# Side-chain changes in a minibinder for a MazG-domain protein

The binder covers a mostly helical surface of its target, a MazG nucleotide pyrophosphohydrolase domain-containing protein from Hyphomicrobiales. On this surface, hydrophobic side chains lie among charged ones, most of them acidic. The starting design, a three-helix minibinder of 88 residues, also reaches the target's N-terminal segment.

Target sequence: MRTRLRASLAETLPAGNKTVVERLRRGLAEAGLDCNCREAANDVLDRAGLEEELVRRAGGLADARKMRDAIVIVLALLGELDELMPDEPDRSAFHEIAGLFQDVADFAAYGATAAIRAAGQGNA

Starting binder sequence: SVLDLKILNLIDLGEFLMQRLVYRIKDPEFKAIMEEKLKAAVDRLFDIGDALDESDSEELQLEKMMNAVREVAKQFLFAWRKTRKELQ

Co-folded model of the target and the binder:
């Protein structure tokens, strides 16, 4: 078990970029299938497209949760503010605090974008 | 397993945050020291994850792992400040 997580890491999956369903649908239209074959193929592609949309929405939700977790960790690091005094001789401590706040801002922006992806493309 | 992937995501998050701190270092000697400490911190997170009690619920294992990530990140920041003072 000592190396379990590293073995799991070696099996990571690549991230997809664009939908295969769109390319397949275009190919079917260009092939000129008859109406019954087109209806059956389109029904399969519609279900596949709904599944891909749910995968994208799930990814957005997971990313939003990850950014929330990142912000929680940075807030824990910002706990140093409770111990700093105005006369702190190590001025770089305040620059580090500023960097941590910038990290919060970055993660919040990414989290907002991820939440929009979780909403999906439907009419909300 | 799915739980293992979730634990790996938490470790990756901790590494990502500590790496952002290392990226900001301009002094090559300080950066090299903290890169080594970063590797050790990530190794510790893997060891903690591997030692999680499999009889605990998934929720409890993930909670313990998140607490570990927070503690390791705090210790990393402490080591960062100590190392900077020693190089002054």
């Amino acid at each position: 078990m000592r190396t379990r997580l590293r073995a799991s890491l070696a099996e990571t999956l690549p991230a997809g970029n664009k939908t295969v369903v769109e390319r397949l649908r275009r190919g079917l239209a260009e092939a000129g299938l008859d109406c019954n074959c087109r209806e059956a193929a389109n029904d399969v592609l519609d279900r596949a497209g709904l599944e891909e949309e749910l995968v994208r929405r799930a990814g957005g939700l997971a990313d939003a949760r990850k950014m929330r977790d990142a912000i929680v960790i940075v807030l824990a690091l910002l706990g140093e503010l409770d111990e700093l005094m105005p006369d702190e001789p190590d001025r770089s401590a305040f620059h580090e605090i500023a960097g941590l706040f910038q990290d919060v801002a970055d993660f919040a922006a990414y989290g907002a974008t991820a939440a929009i992806r979780a909403a999906g493309q439907g009419n909300a | 397993s799915v739980l293992d992937l979730k634990i790996l995501n938490l470790i990756d998050l901790g590494e990502f945050l500590m790496q952002r701190l290392v990226y900001r270092i301009k002094d090559p000697e300080f950066k090299a020291i903290m890169e080594e400490k970063l590797k050790a911190a990530v190794d510790r997170l893997f060891d903690i994850g591997d030692a999680l009690d499999e009889s605990d619920s998934e929720e409890l294992q993930l909670e313990k792992m998140m607490n570990a990530v927070r503690e390791v990140a705090k210790q990393f920041l402490f080591a960062w400040r100590k190392t900077r003072k020693e190089l002054q």

All structures and outcomes here come from a computational model, so they are plausible predictions that no measurement has confirmed. Each step compares one mutation with the parent sequence, meaning the best design so far, and only mutations that improve on it are carried forward.

## Step 1: D43E

Binder Asp43, in helix 2, forms a salt bridge with target Arg6. What happens when it is lengthened to glutamate?

Result: The predicted effect is neutral, and Asp43 stays. Glutamate makes the same salt bridge, which suggests that either acid can reach the flexible arginine.

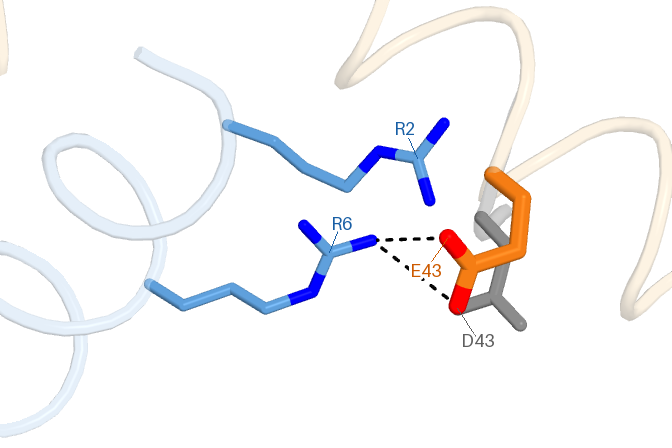
D43E beside target Arg2 and Arg6, with the old side chain in gray, the new one in orange and target residues in blue. Throughout, dashed lines are the polar contacts of just the one model drawn; the discussion ignores those that don't recur across predictions.

## Step 2: G49Y

Binder Gly49, in helix 2, only grazes target Arg4 and Leu5. How does a tyrosine fare here?

Result: The predicted effect is negative. Tyr49 merely brushes target Arg2, and the binder shifts position. A few contacts form elsewhere, but binder Arg20 loses target Asp106 and Phe107. The bulky ring probably cannot be accommodated in the original arrangement.

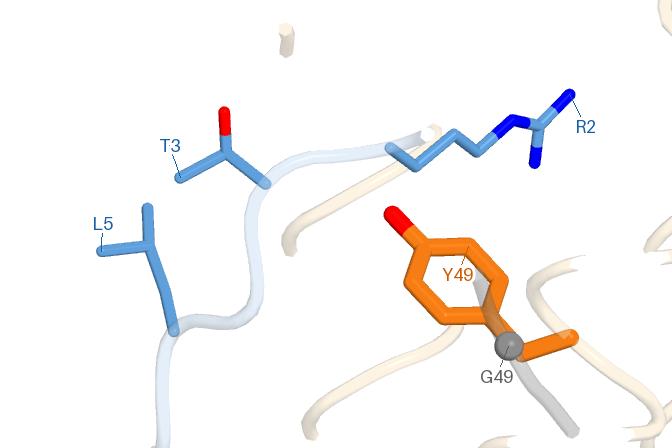
G49Y with target Arg2, Thr3 and Leu5.

## Step 3: L13Q

In helix 1, binder Leu13 rests against target Lys66, Asp69, Ala70 and Ile73. What does glutamine do in its place?

Result: This mutation has a negative predicted effect. Of those four target residues, Gln13 touches only Lys66. Its long, flexible side chain, tipped with a polar amide, seems to settle poorly on this patch.

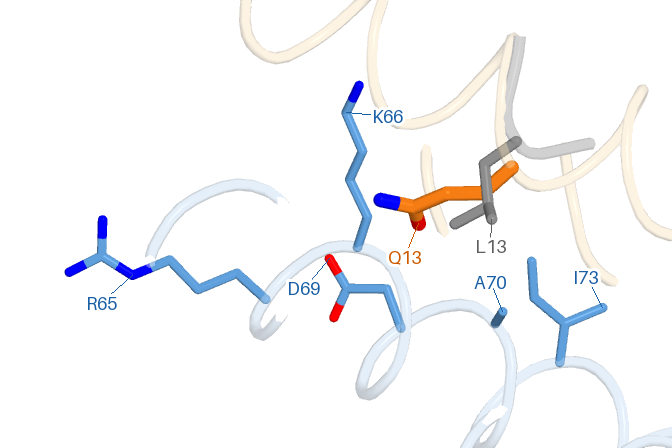
L13Q with target Arg65, Lys66, Asp69, Ala70 and Ile73.

## Step 4: N9E

Binder Asn9, in helix 1, has no consistent contact with the target. Does an acidic side chain here make a difference?

Result: The prediction is essentially unchanged. Glu9 also finds no lasting partner, so its charge probably faces solvent.

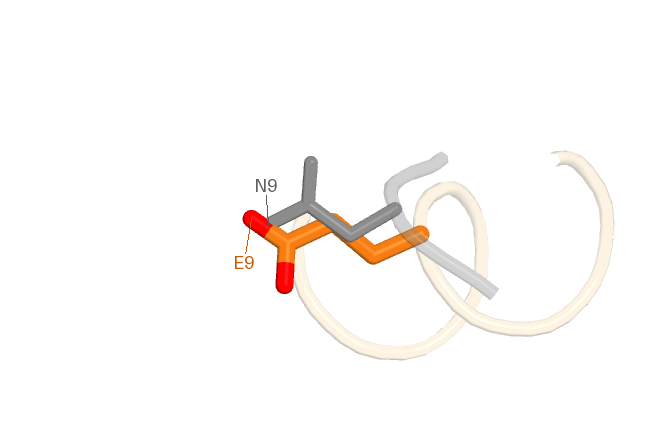
N9E, with no target residue near enough to be drawn.

## Step 5: K85H

Near the end of helix 3, binder Lys85 has no steady partner on the target. What follows from replacing it with histidine?

Result: The predicted effect is negligible. His85 is no more engaged than the lysine, and the positive charge appears dispensable.

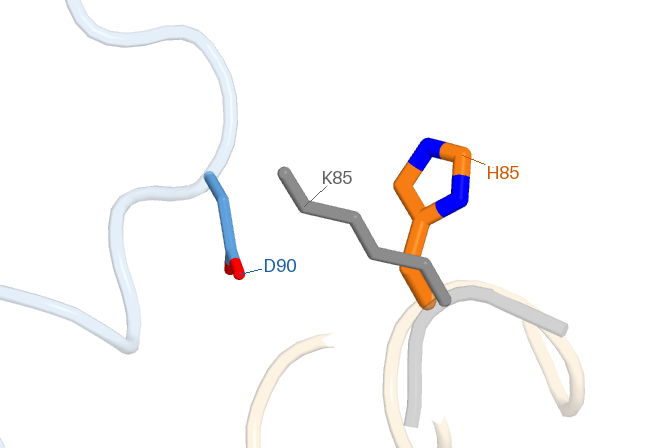
K85H with target Asp90.

## Step 6: D50L

Binder Asp50, in helix 2, lies against target Arg2 and Leu5. How does the design respond to a hydrophobic leucine?

Result: The predicted effect is neutral. Leu50 holds no steady target contact, which suggests that the aspartate's contacts with the N-terminal segment contribute little.

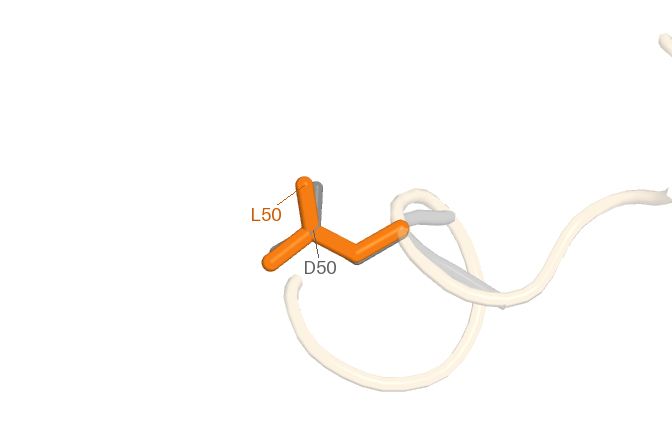
D50L, with the old binder superimposed on the new pose and no target residue close enough to show.

## Step 7: L8M

Binder Leu8, in helix 1, touches target Leu5, Ser8 and Leu9. What if it becomes the more flexible methionine?

Result: There is no appreciable predicted effect. Met8 keeps both target leucines and loses target Ser8, while binder Asp4 gains a salt bridge with target Arg2. One nonpolar side chain appears to stand in for the other.

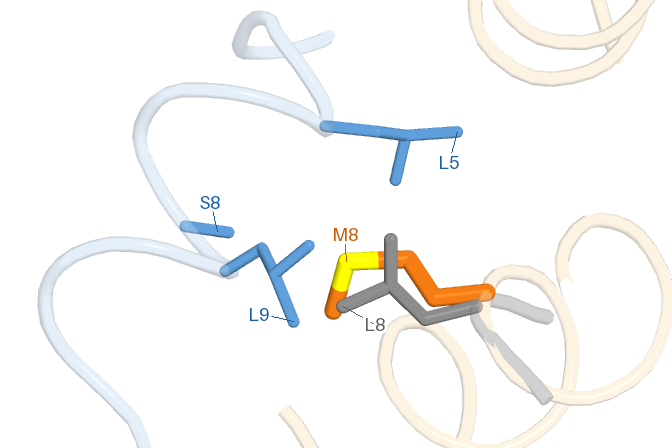
L8M with target Leu5, Ser8 and Leu9.

## Step 8: L8I

The parent sequence still has Leu8 against target Leu5, Ser8 and Leu9. Does isoleucine, which branches closer to the backbone, behave differently?

Result: Again the predicted effect is neutral. Ile8 touches the same three residues, so this position seems indifferent to the shape of a medium-sized hydrophobic side chain.

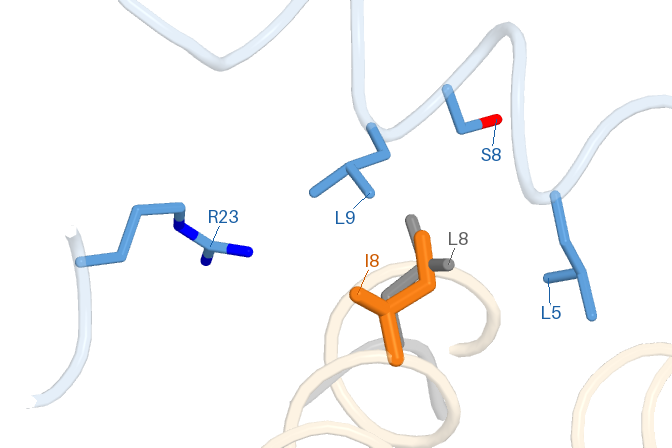
L8I with target Leu5, Ser8, Leu9 and Arg23.

## Step 9: R20S

Binder Arg20, in helix 1, forms salt bridges with target Asp103 and Asp106 and leans on target Phe107. What is the effect of a small serine?

Result: The predicted effect is negative. Ser20 retains none of these contacts, and binder Arg24 loses touch with target Gly99. The likely reason is that arginine does two jobs: its charged tip pairs with two acids while its long side chain covers an aromatic ring. Serine has neither the charge nor the reach.

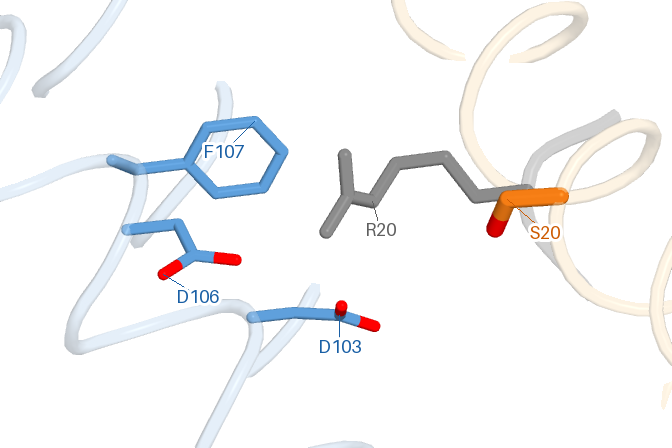
R20S with target Asp103, Asp106 and Phe107.

## Step 10: D4M

Early in helix 1, binder Asp4 touches target Leu5. What comes of exchanging the acid for methionine?

Result: The prediction hardly moves. Met4 touches target Leu5 and Ser8, but the added nonpolar surface apparently counts for little on this segment.

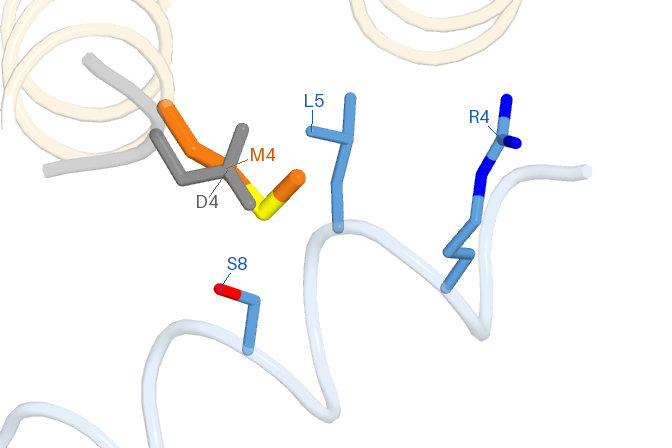
D4M with target Arg4, Leu5 and Ser8.

## Step 11: L17V

Binder Leu17, in helix 1, sits on a hydrophobic patch made by target Ala70, Ile73 and Phe107. How does the smaller valine compare?

Result: The predicted effect is positive, and L17V enters the parent sequence. Val17 keeps all three contacts. Elsewhere, binder Arg20, Arg70 and Arg81 gain packing against target Asp103, Ala76 and Glu96, respectively. A shorter side chain that still covers the patch may let the helices seat more closely.

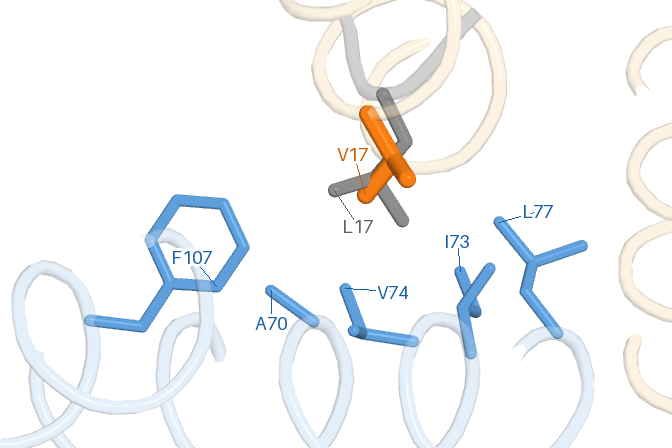
L17V with target Ala70, Ile73, Val74, Leu77 and Phe107.

## Step 12: R24N

Farther along helix 1, binder Arg24 lies over target Gly99 and forms a salt bridge with target Asp103. What happens with asparagine?

Result: The effect is predicted to be negative, so Arg24 stays. Asn24 has no stable target contact, and a new backbone hydrogen bond from binder Gly49 to target Arg4 does not make up the difference. Engaging this acidic region probably takes a long, positively charged side chain.

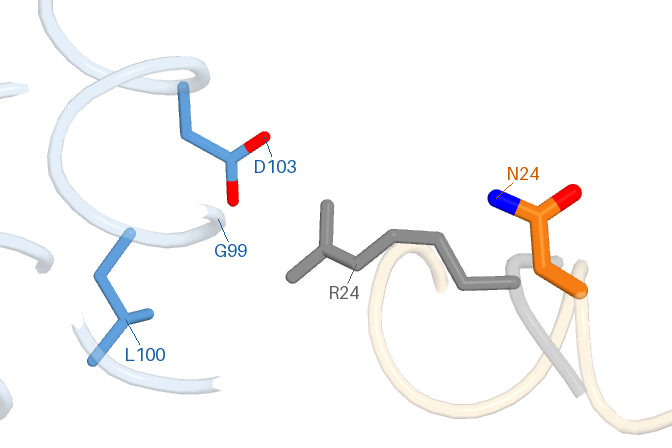
R24N with target Gly99, Leu100 and Asp103.

## Step 13: V69W

Binder Val69, in helix 3, touches target Ile73. What does a much larger tryptophan do here?

Result: The predicted effect is neutral, and Val69 stays. Trp69 lies against target Ile73, Ala76 and Leu77 and hydrogen-bonds to the Ile73 backbone. Other contacts rearrange: binder Val17, for example, trades target Ala70 for Val74 and Leu77, and two contacts with the N-terminal segment disappear. Gains and losses may simply cancel.

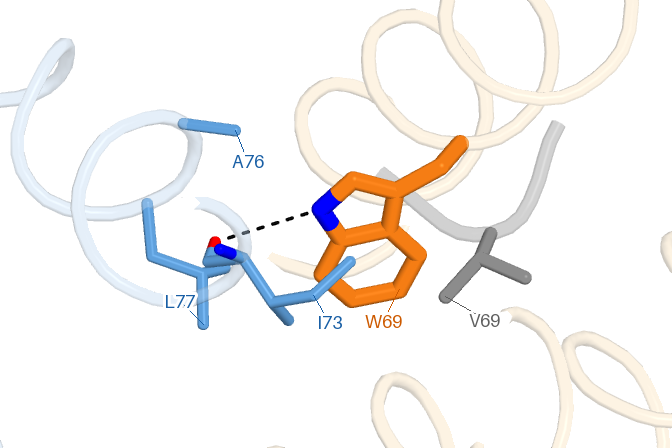
V69W with target Ile73, Ala76 and Leu77.

## Step 14: K85M

In the current parent sequence, Lys85 of helix 3 touches target Asp90 and forms a salt bridge with it. How does uncharged methionine fare?

Result: Little changes in the prediction. Met85 still touches target Asp90 without the salt bridge, and binder Arg84 loses its bridge to target Glu96. These peripheral charge pairs seem to add little, perhaps because water competes for them.

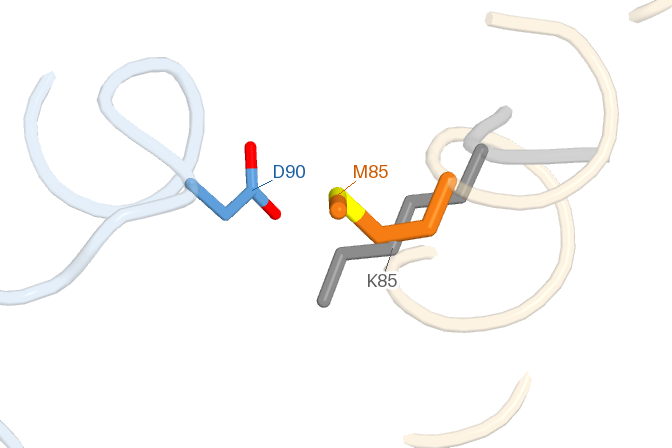
K85M with target Asp90.

## Step 15: F16M

Binder Phe16, in helix 1, meets target Phe107. What if methionine replaces the binder's ring?

Result: This mutation has a positive predicted effect and joins L17V in the parent sequence. Met16 still meets target Phe107. Binder Val17 trades target Ala70 for Val74, binder Leu13 loses target Ala70 and Ile73, and the backbone of binder Gly49 hydrogen-bonds to target Arg4. A flexible chain may fit the target's ring better, though these mixed changes do not clearly explain the gain.

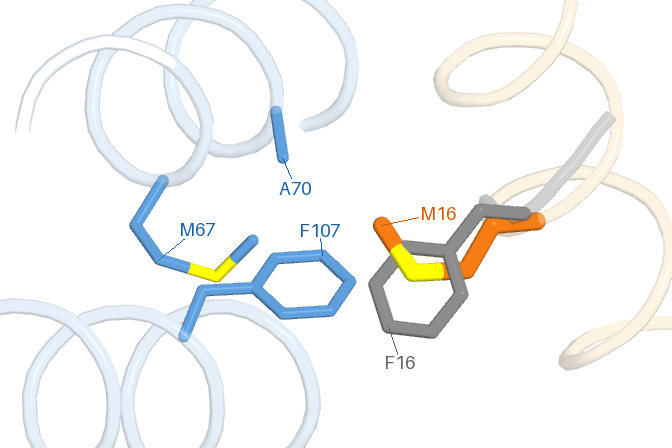
F16M with target Met67, Ala70 and Phe107.

## Step 16: V17A

Binder Val17, in helix 1, now contacts target Ile73, Val74 and Phe107. What happens when it shrinks to alanine?

Result: The predicted effect is negative, and valine is kept. Ala17 only skims target Ile73, Val74 and Leu77, and several helix 3 contacts rearrange. Together with step 11, this suggests a preferred size: leucine is somewhat bulky for the patch, while alanine leaves it underfilled.

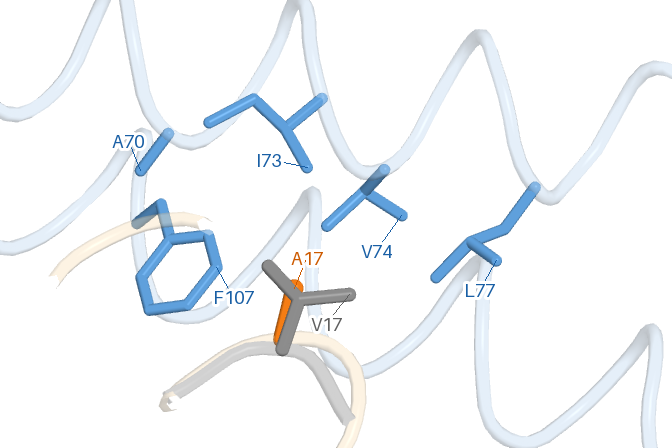
V17A with target Ala70, Ile73, Val74, Leu77 and Phe107.

## Step 17: R84V

Binder Arg84, late in helix 3, hydrogen-bonds to target Ser92. How does the design respond to valine?

Result: The predicted effect is neutral, so Arg84 remains. Val84 makes only glancing contact with target Asp90 and Ser92. As at binder position 85, a polar contact at this end of the helix appears expendable.

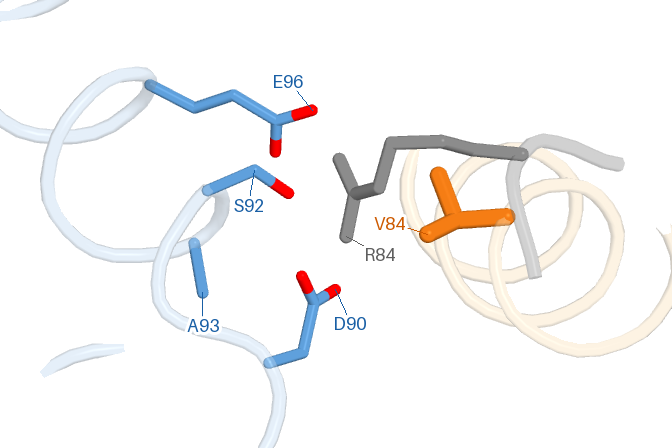
R84V with target Asp90, Ser92, Ala93 and Glu96.

## Step 18: L13T

Binder Leu13, in helix 1, now touches target Lys66 and Asp69. What does threonine, with its methyl and hydroxyl groups, do here?

Result: The predicted effect is positive, and L13T is carried forward. Thr13 keeps both contacts, adds target Ala70 and hydrogen-bonds to target Lys66. That lysine also gains hydrogen bonds to the backbone and side chain of binder Asn9, plus a salt bridge with binder Asp12. Compact threonine probably makes room for this network while staying packed against the target, which glutamine fails to do in the earlier parent sequence.

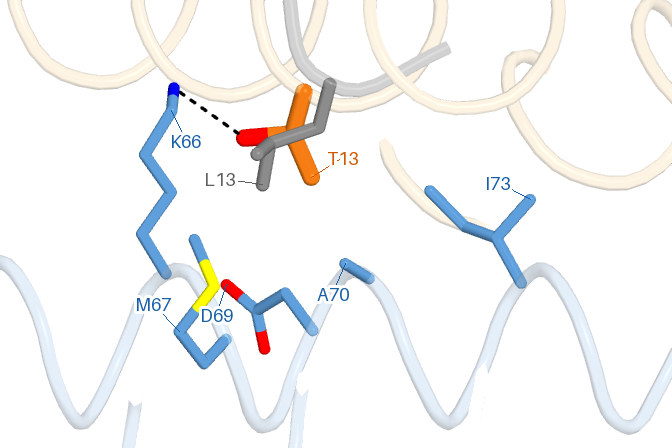
L13T with target Lys66, Met67, Asp69, Ala70 and Ile73.

## Step 19: R70K

Binder Arg70, in helix 3, lies against target Ile73 and Ala76. Does lysine, with the same charge, alter the outcome?

Result: The predicted effect is negligible, and Arg70 stays. Lys70 keeps only target Ala76, while binder Thr13 picks up target Ile73 and binder Met66 loses target Val72. With no salt bridge at stake, either long side chain seems adequate.

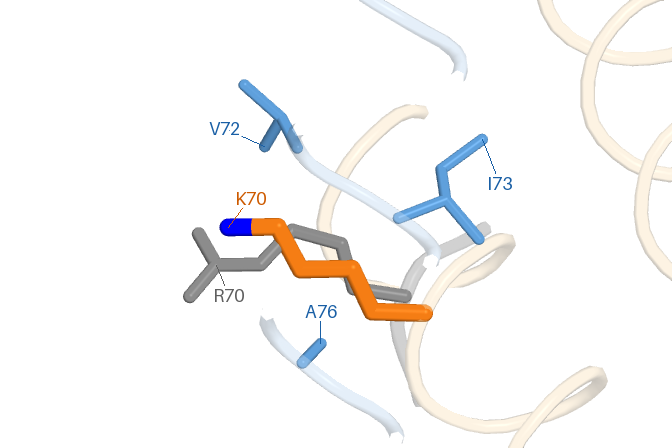
R70K with target Val72, Ile73 and Ala76.

## The final design: L13T + F16M + L17V

The best design in the series carries three mutations, all in helix 1. Their combined predicted effect relative to the start is large and positive, and the interface is modelled with confidence.

Final binder sequence: SVLDLKILNLIDTGEMVMQRLVYRIKDPEFKAIMEEKLKAAVDRLFDIGDALDESDSEELQLEKMMNAVREVAKQFLFAWRKTRKELQ

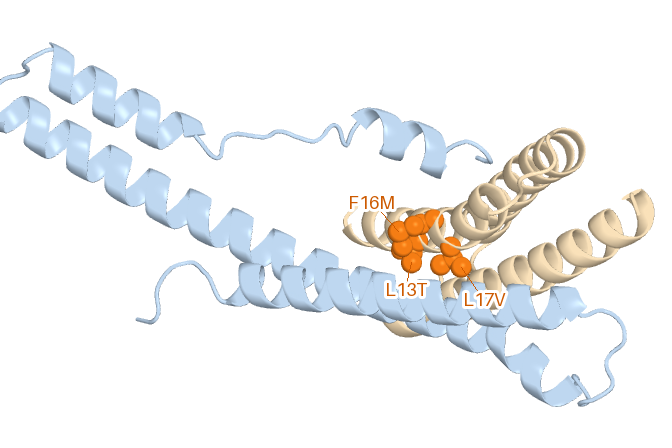
The whole final complex, with the target in pale blue, the binder in pale orange and the side chains that differ from the start as orange spheres.

## What this target wants from a binder

The predictions favor modestly sized side chains in the middle of helix 1. Binder position 17 suits valine, which covers target Ala70, Ile73, Val74 and Phe107. Position 16 suits a flexible methionine against target Met67 and Phe107. Position 13 suits a compact, hydrogen-bonding threonine, which joins binder Asn9 and Asp12 around target Lys66.

They also favor long, positive side chains farther along that helix, with binder Arg20 pairing with target Asp103 and Asp106, and binder Arg24 with target Asp103.

Helix 3 supplies the rest of the modelled interface. Binder Met66, Val69, Arg70, Lys74 and Leu77 cover the target helix around Ile73, Ala76 and Leu77, while binder Arg81 bridges target Glu80 and Glu96. Of these binder positions, only 69 and 70 are varied here, and each tolerates its substitution.

The predictions disfavor short, uncharged replacements for binder Arg20 or Arg24, as well as alanine at 17, glutamine at 13 and a bulky tyrosine at 49. They show little to gain from the mutations at binder positions 84 and 85, or from those facing the target's N-terminal segment, which lies outside the final site.